Researcher: The target is a RidA family protein from Actinomycetes.

Target sequence: MIQSISGQTAMSKEGKHEHNGDVAAQLALSIDNIEAVLAEAGMSLSNLVRLNVYTTDVDLLFQHHGVLAGRLGAAGVSPTTTMLGVMRLAIPGQMVELEGTAVA

Starting binder: SNSLFKIVYEPLDENGKPLPSYASVRDYEDAAEREIRRVYAAGGELTPESVGEIERRALAEFYRRARAAAAAQ

Folding the sequences together gives this model.
């Protein structure tokens, strides 16, 4: 089974973007949202083979990369990860977006 | 045209400069995902290492096209 994960951001279940100005909190919530999508497909973070990071500030995101590394380490998984800098993301205040692929 | 936010990726090069608008990060993602799914359908093995090679090739092609477009003015 292969699951594509469309871009996930720091969105609440009410559809509000959270944690403007706080890239670490946005990253943590984006990972939570990745996890929720995977759970609906009967998967977990341990099924990730690819996880791409889009950010408006590569240096700041990398300064906080431990948030992502900690979650992946706890899941025992090492997906291929690419970080790309972008001038802006679609939602005002959005600093990070994650997308990926999982295989079971 | 904006009842839903459009995903607007304005990608930067390795040096933090904007790439030409013809090169969309979505094109890179689509190319990589298409190849990953082709390998899966063919019964090929998908590991972080093998998927990483697919990603690197797609990303290199994306940057190559962006640089060629910039040189053409």
């Amino acid at each position: 089974m292969i699951q594509s994960i469309s871009g996930q951001t720091a969105m609440s279940k009410e559809g509000k973007h959270e944690h403007n100005g706080d890239v670490a909190a946005q990253l943590a919530l984006s990972i939570d949202n990745i996890e929720a999508v995977l759970a609906e497909a009967g998967m977990s973070l341990s099924n990730l083979v690819r996880l791409n990071v889009y950010t408006t500030d590569v240096d700041l995101l990398f300064q906080h990369h431990g948030v992502l590394a900690g979650r992946l380490g706890a899941a025992g998984v090492s997906p291929t990860t690419t970080m790309l800098g972008v001038m802006r993301l679609a939602i005002p205040g959005q600093m990070v977006e994650l997308e990926g692929t999982a295989v079971a | 045209s904006n009842s839903l936010f459009k995903i607007v990726y304005e990608p930067l090069d390795e040096n933090g400069k904007p790439l030409p608008s013809y090169a969309s990060v979505r094109d890179y993602e689509d190319a990589a995902e298409r190849e990953i799914r082709r390998v899966y359908a063919a019964g090929g093995e998908l590991t972080p290492e093998s998927v990483g090679e697919i990603e690197r090739r797609a990303l290199a092609e994306f940057y190559r096209r962006a640089r060629a477009a910039a040189a053409a003015q």

Modeller: All structures and binding effects here are computed rather than measured.

Researcher: What does swapping the binder's glycine 52 to alanine do?

Modeller: It comes out behind in the prediction and is dropped. Gly52, in the second helix, only grazes the target's Thr80, and with alanine no reliable binding arrangement emerges. There may be no room for a methyl group.

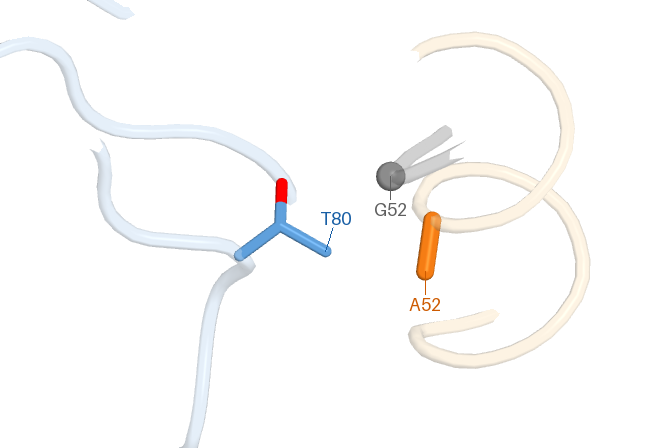
Glycine 52 to alanine near the target's Thr80, with old side chains gray, new ones orange and target residues blue. In every panel, a dashed line is a polar contact in that particular model; the discussion ignores those that don't recur across predictions.

Researcher: And glutamate 10 to methionine?

Modeller: That is predicted to weaken binding, so glutamate stays. This loop residue rests against the target's Met87. Methionine might seem a natural partner, but the variant's placement is uncertain, leaving the loss unexplained.

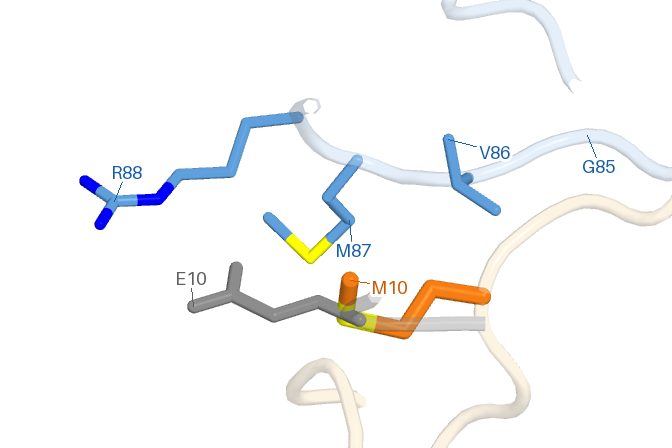
Glutamate 10 to methionine, overlaid on the earlier pose, beside the target's Gly85 to Arg88.

Researcher: What about serine 3 to proline, tyrosine 9 to glutamine and leucine 12 to glutamine?

Modeller: Together they are predicted to strengthen binding and become the working design. Gln9, on the binder's strand, lies against the target's Gly85 and hydrogen-bonds to its backbone, where tyrosine had no lasting contact. Position 12 loses its packing on the target's Met87, and position 3 stays unengaged. The new bond may help, but no swap is isolated.

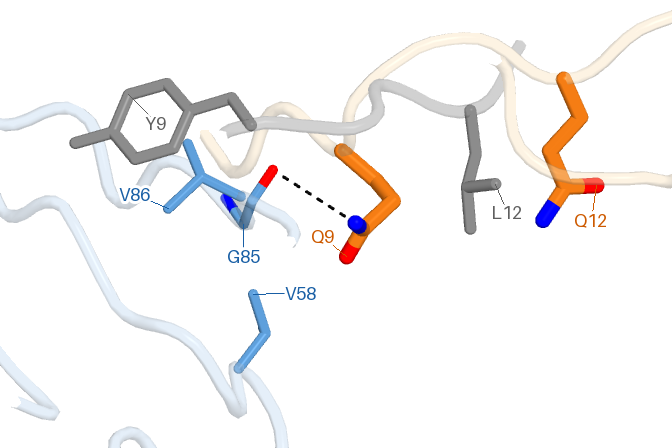
Tyrosine 9 and leucine 12 to glutamine near the target's Val58, Gly85 and Val86, with the old binder overlaid on the new pose.

Researcher: How does glutamate 29 to tryptophan fare?

Modeller: It is predicted to be severely damaging and is discarded. From the first helix, Glu29 forms a salt bridge with the target's Arg50 and a hydrogen bond with Asn52, despite the like charge of nearby Glu99. Tryptophan gives no dependable pose, probably because a bulky, uncharged ring cannot serve this polar patch.

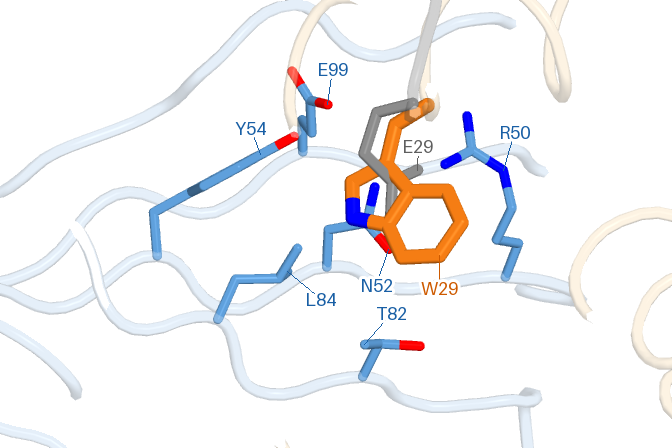
Glutamate 29 to tryptophan among the target's Arg50, Asn52, Leu84 and Glu99.

Researcher: Valine 8 to isoleucine?

Modeller: It falls behind in the prediction, so valine remains. Both pair backbone to backbone with the target's Met83 and Gly85, but isoleucine loses the packing on Leu84. The binder's Pro48 and Val51 also lose contacts, suggesting that the extra bulk shifts the fit.

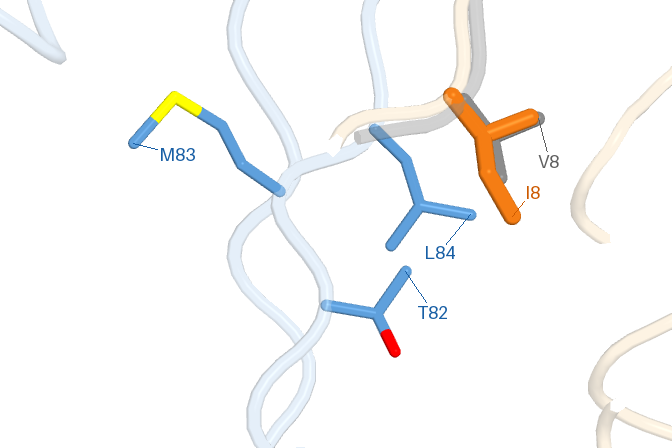
Valine 8 to isoleucine against the target's Thr82, Met83 and Leu84.

Researcher: Take phenylalanine 5 to isoleucine, lysine 6 to threonine and glutamate 33 to glutamine.

Modeller: The set is predicted to diminish binding and is not kept. Ile5 touches the target's His65 instead of Phe62. Thr6 preserves the strand pairing but lacks lysine's hydrogen bond to the target's Thr82. In the first helix, neutral Gln33 gives up glutamate's salt bridge to the target's Arg50 and hydrogen bond to Ser4.

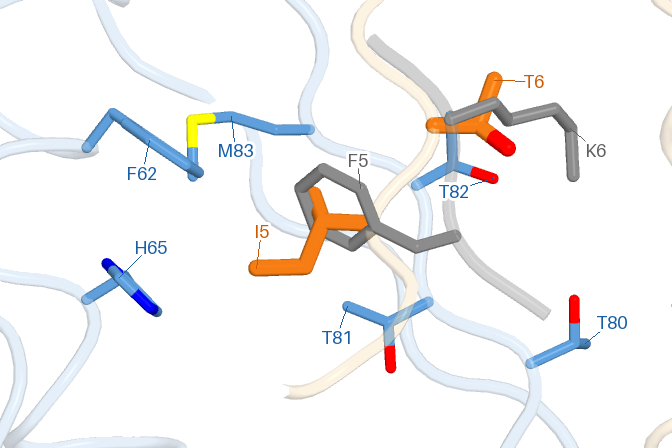
Phenylalanine 5 to isoleucine and lysine 6 to threonine near the target's Phe62, His65 and Thr80 to Met83.

Researcher: And phenylalanine 5 to glutamine with glutamate 55 to leucine?

Modeller: These come out far behind in the prediction and are set aside, with no credible docking. Phe5 had covered the target's Phe62, Thr81 and Met83, while Glu55, in the second helix, paired with the target's Arg50. Losing either the hydrophobic cover or the charge could be responsible.

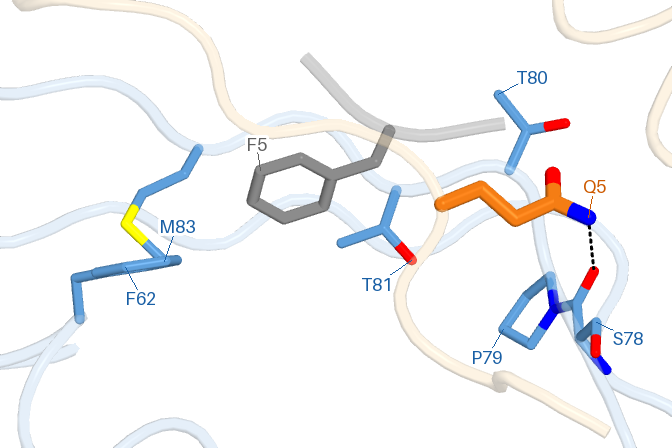
Phenylalanine 5 to glutamine near the target's Phe62, Thr81 and Met83.

Researcher: What of glutamate 29 to leucine, tyrosine 40 to isoleucine and leucine 46 to phenylalanine?

Modeller: They are predicted to weaken binding greatly, and the working design stands. Glu29's charge goes again, as does the Tyr40 side chain that hydrogen-bonds to the target's Met1 backbone and covers Met1 and Ile2. Leu46, in a loop against the target's Val103, grows bulkier. Without a trustworthy pose, the causes cannot be separated.

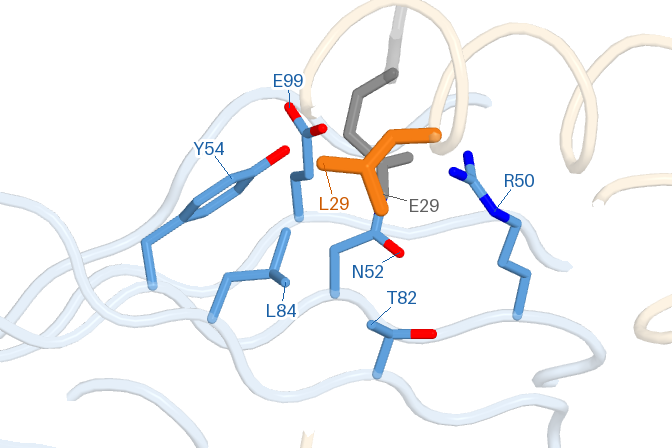
Glutamate 29 to leucine near the target's Arg50, Asn52 and Leu84.

Researcher: Leucine 4 to glutamate, glutamate 33 to aspartate and tyrosine 40 to glutamine?

Modeller: This combination is predicted to be damaging and is left out. Glu4 keeps the backbone bond to the target's Thr81 but loses leucine's packing on Thr80. The shorter Asp33 still pairs with the target's Arg50 but misses Ser4. Gln40 touches the target's Ile2 but lets go of Met1. Any of these losses could matter.

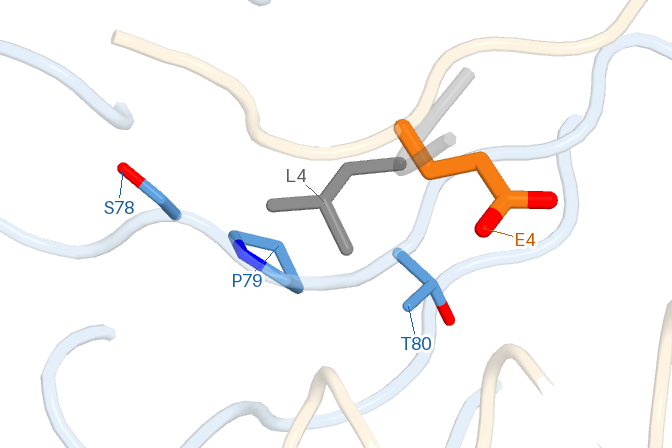
Leucine 4 to glutamate beside the target's Ser78, Pro79 and Thr80.

Researcher: What if only phenylalanine 5 to isoleucine and lysine 6 to threonine are made?

Modeller: The pair comes out ahead in the prediction and joins the working design. Their contacts change as before, while the binder's Ile7 gains the target's Phe62 and Glu33 packs on Thr101. Both new side chains are beta-branched, which may favor an extended strand. The earlier set differed only by Gln33, so that swap accounts for its setback, probably through the lost salt bridge and hydrogen bond.

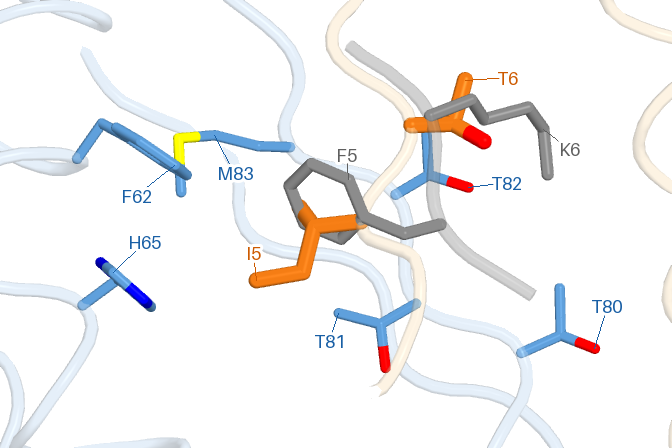
Phenylalanine 5 to isoleucine and lysine 6 to threonine beside the target's Phe62, His65 and Thr80 to Met83.

Researcher: How about tyrosine 40 to methionine with glutamate 55 to lysine?

Modeller: That step is predicted to diminish binding sharply and is rejected, with no well-defined complex. Methionine lacks tyrosine's hydroxyl for bonding to the target's Met1. Glu55 had engaged the target's Arg50 and Thr82, and lysine would plausibly repel that arginine.

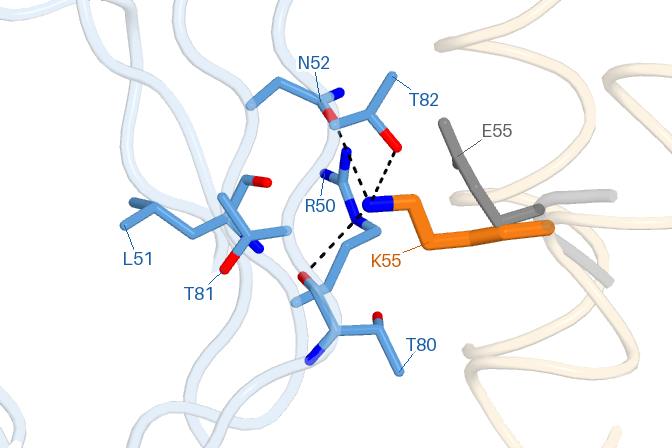
Glutamate 55 to lysine near the target's Arg50, Asn52 and Thr82.

Researcher: And phenylalanine 62 to tyrosine with tyrosine 63 to aspartate, on the binder's second helix?

Modeller: They are predicted to be advantageous and are carried forward. Neither position holds a contact with the target before or after, and the binder's Val8 loses its packing on the target's Leu84. The contacts do not explain this gain.

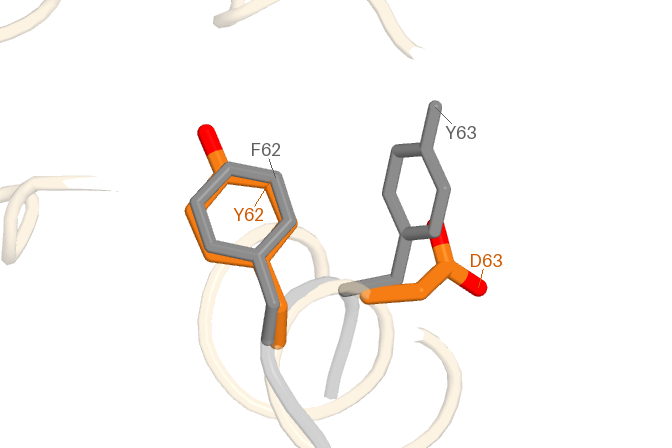
Phenylalanine 62 to tyrosine and tyrosine 63 to aspartate, with no target residue close enough to show.

Researcher: Consider leucine 4 to isoleucine, glutamate 10 to tyrosine and arginine 37 to methionine.

Modeller: The prediction puts them far behind, so none is kept. Ile4 gains a backbone bond to the target's Thr81, but Tyr10 loses glutamate's backbone bond to Gly85 and packing on Val86. The binder's Gln9 also releases Gly85. In the first helix, Met37 still touches the target's Ile2 but lacks arginine's hydrogen bond to Ser4.

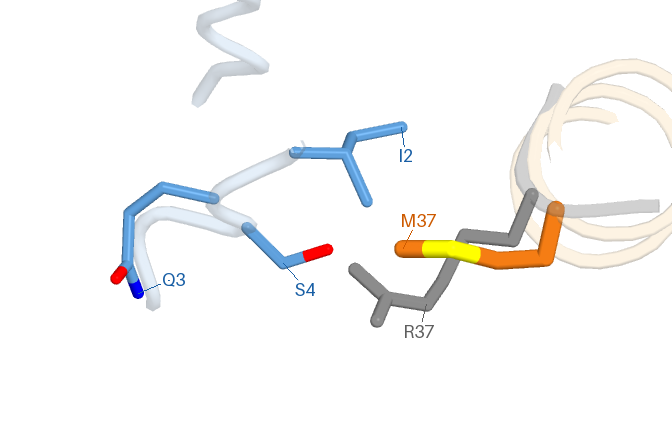
Arginine 37 to methionine beside the target's Ile2, Gln3 and Ser4.

Researcher: Isoleucine 5 to phenylalanine with glutamine 9 to phenylalanine?

Modeller: These are predicted to be very damaging and are not adopted. Phe5 reaches further than isoleucine, touching the target's Phe62, His65, Leu68 and Met83 as well as Thr81. Phe9 meets the target's Val58 but abandons Gly85. The added hydrophobic contact apparently fails to offset the lost hydrogen bond and packing elsewhere.

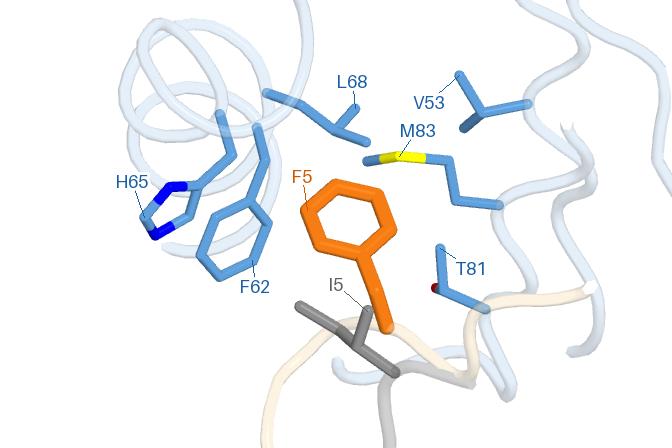
Isoleucine 5 to phenylalanine among the target's Phe62, His65, Leu68, Thr81 and Met83.

Researcher: What about leucine 4 to isoleucine, glutamate 10 to glutamine and arginine 37 to methionine?

Modeller: A large weakening of binding is predicted, and the working design is unchanged. Ile4 only brushes the target's Thr81. Gln10 keeps the backbone bond to Gly85 but loses Val86. Again, the binder's Met37 and Gln9 lack the hydrogen bonds to the target's Ser4 and Gly85. Those shared losses are suspects, though no swap is isolated.

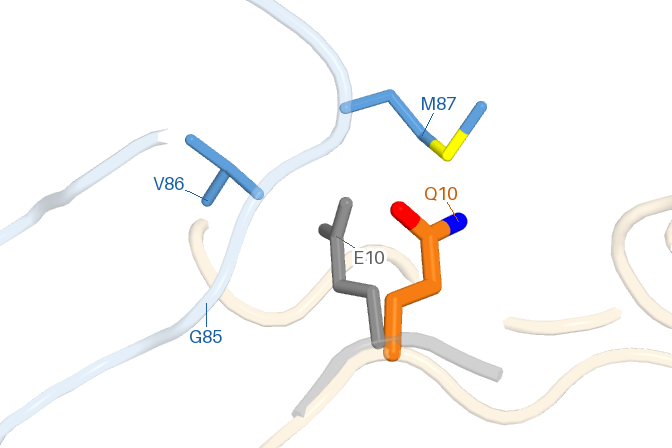
Glutamate 10 to glutamine beside the target's Gly85, Val86 and Met87.

Researcher: And tyrosine 22 to phenylalanine?

Modeller: It is predicted to boost binding and is kept. This loop position has no persistent target contact either way. The binder's Val51 gains packing on the target's Thr80, and Asp30 no longer sits near the like-charged Glu99, while other contacts fade. Any benefit from removing the hydroxyl is probably indirect.

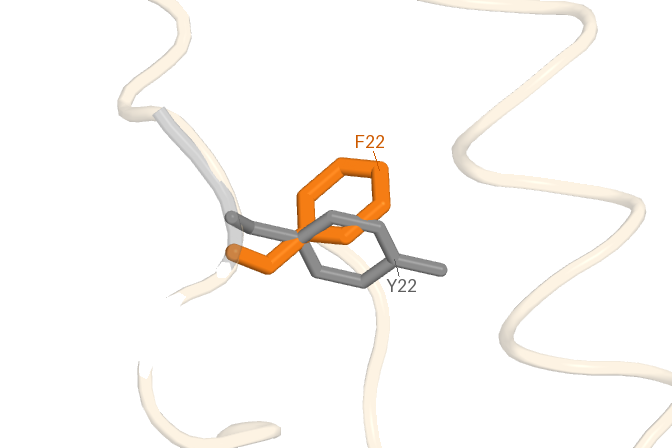
Tyrosine 22 to phenylalanine, with no target residue near enough to draw.

Researcher: Which design is best overall?

Modeller: This one, which comes out far ahead of the start in the prediction and has a confidently modelled interface. It carries Pro3, Ile5, Thr6, Gln9, Gln12, Phe22, Tyr62 and Asp63.

Final binder: SNPLITIVQEPQDENGKPLPSFASVRDYEDAAEREIRRVYAAGGELTPESVGEIERRALAEYDRRARAAAAAQ

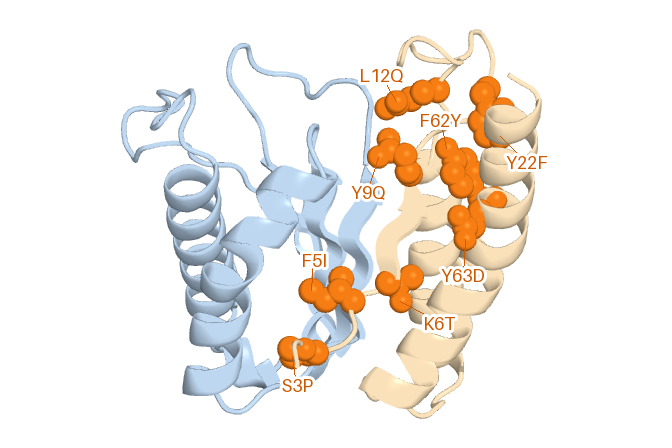
The final complex, with the target pale blue, the binder pale orange and changed side chains as orange spheres.

Researcher: What does this target want from a binder?

Modeller: The predictions favor a strand paired with the target's Met83 and Gly85, with compact, branched Ile5, Thr6 and Val8, followed by Gln9 for hydrogen bonding and Glu10. They favor glutamates at binder positions 29, 33 and 55 around the target's Arg50. Arg37 and Tyr40 supply both packing and hydrogen bonds at the target's N-terminus, while nonpolar Leu46, Pro48 and Val51 cover its Val103, Pro79 and Thr80.

They disfavor extra bulk at binder positions 8 and 52, methionine at 10, tryptophan at 29 and loss of charge at 33. Replacing Arg37, Tyr40 or Glu55 also looks unfavorable, though that evidence comes only from combined swaps.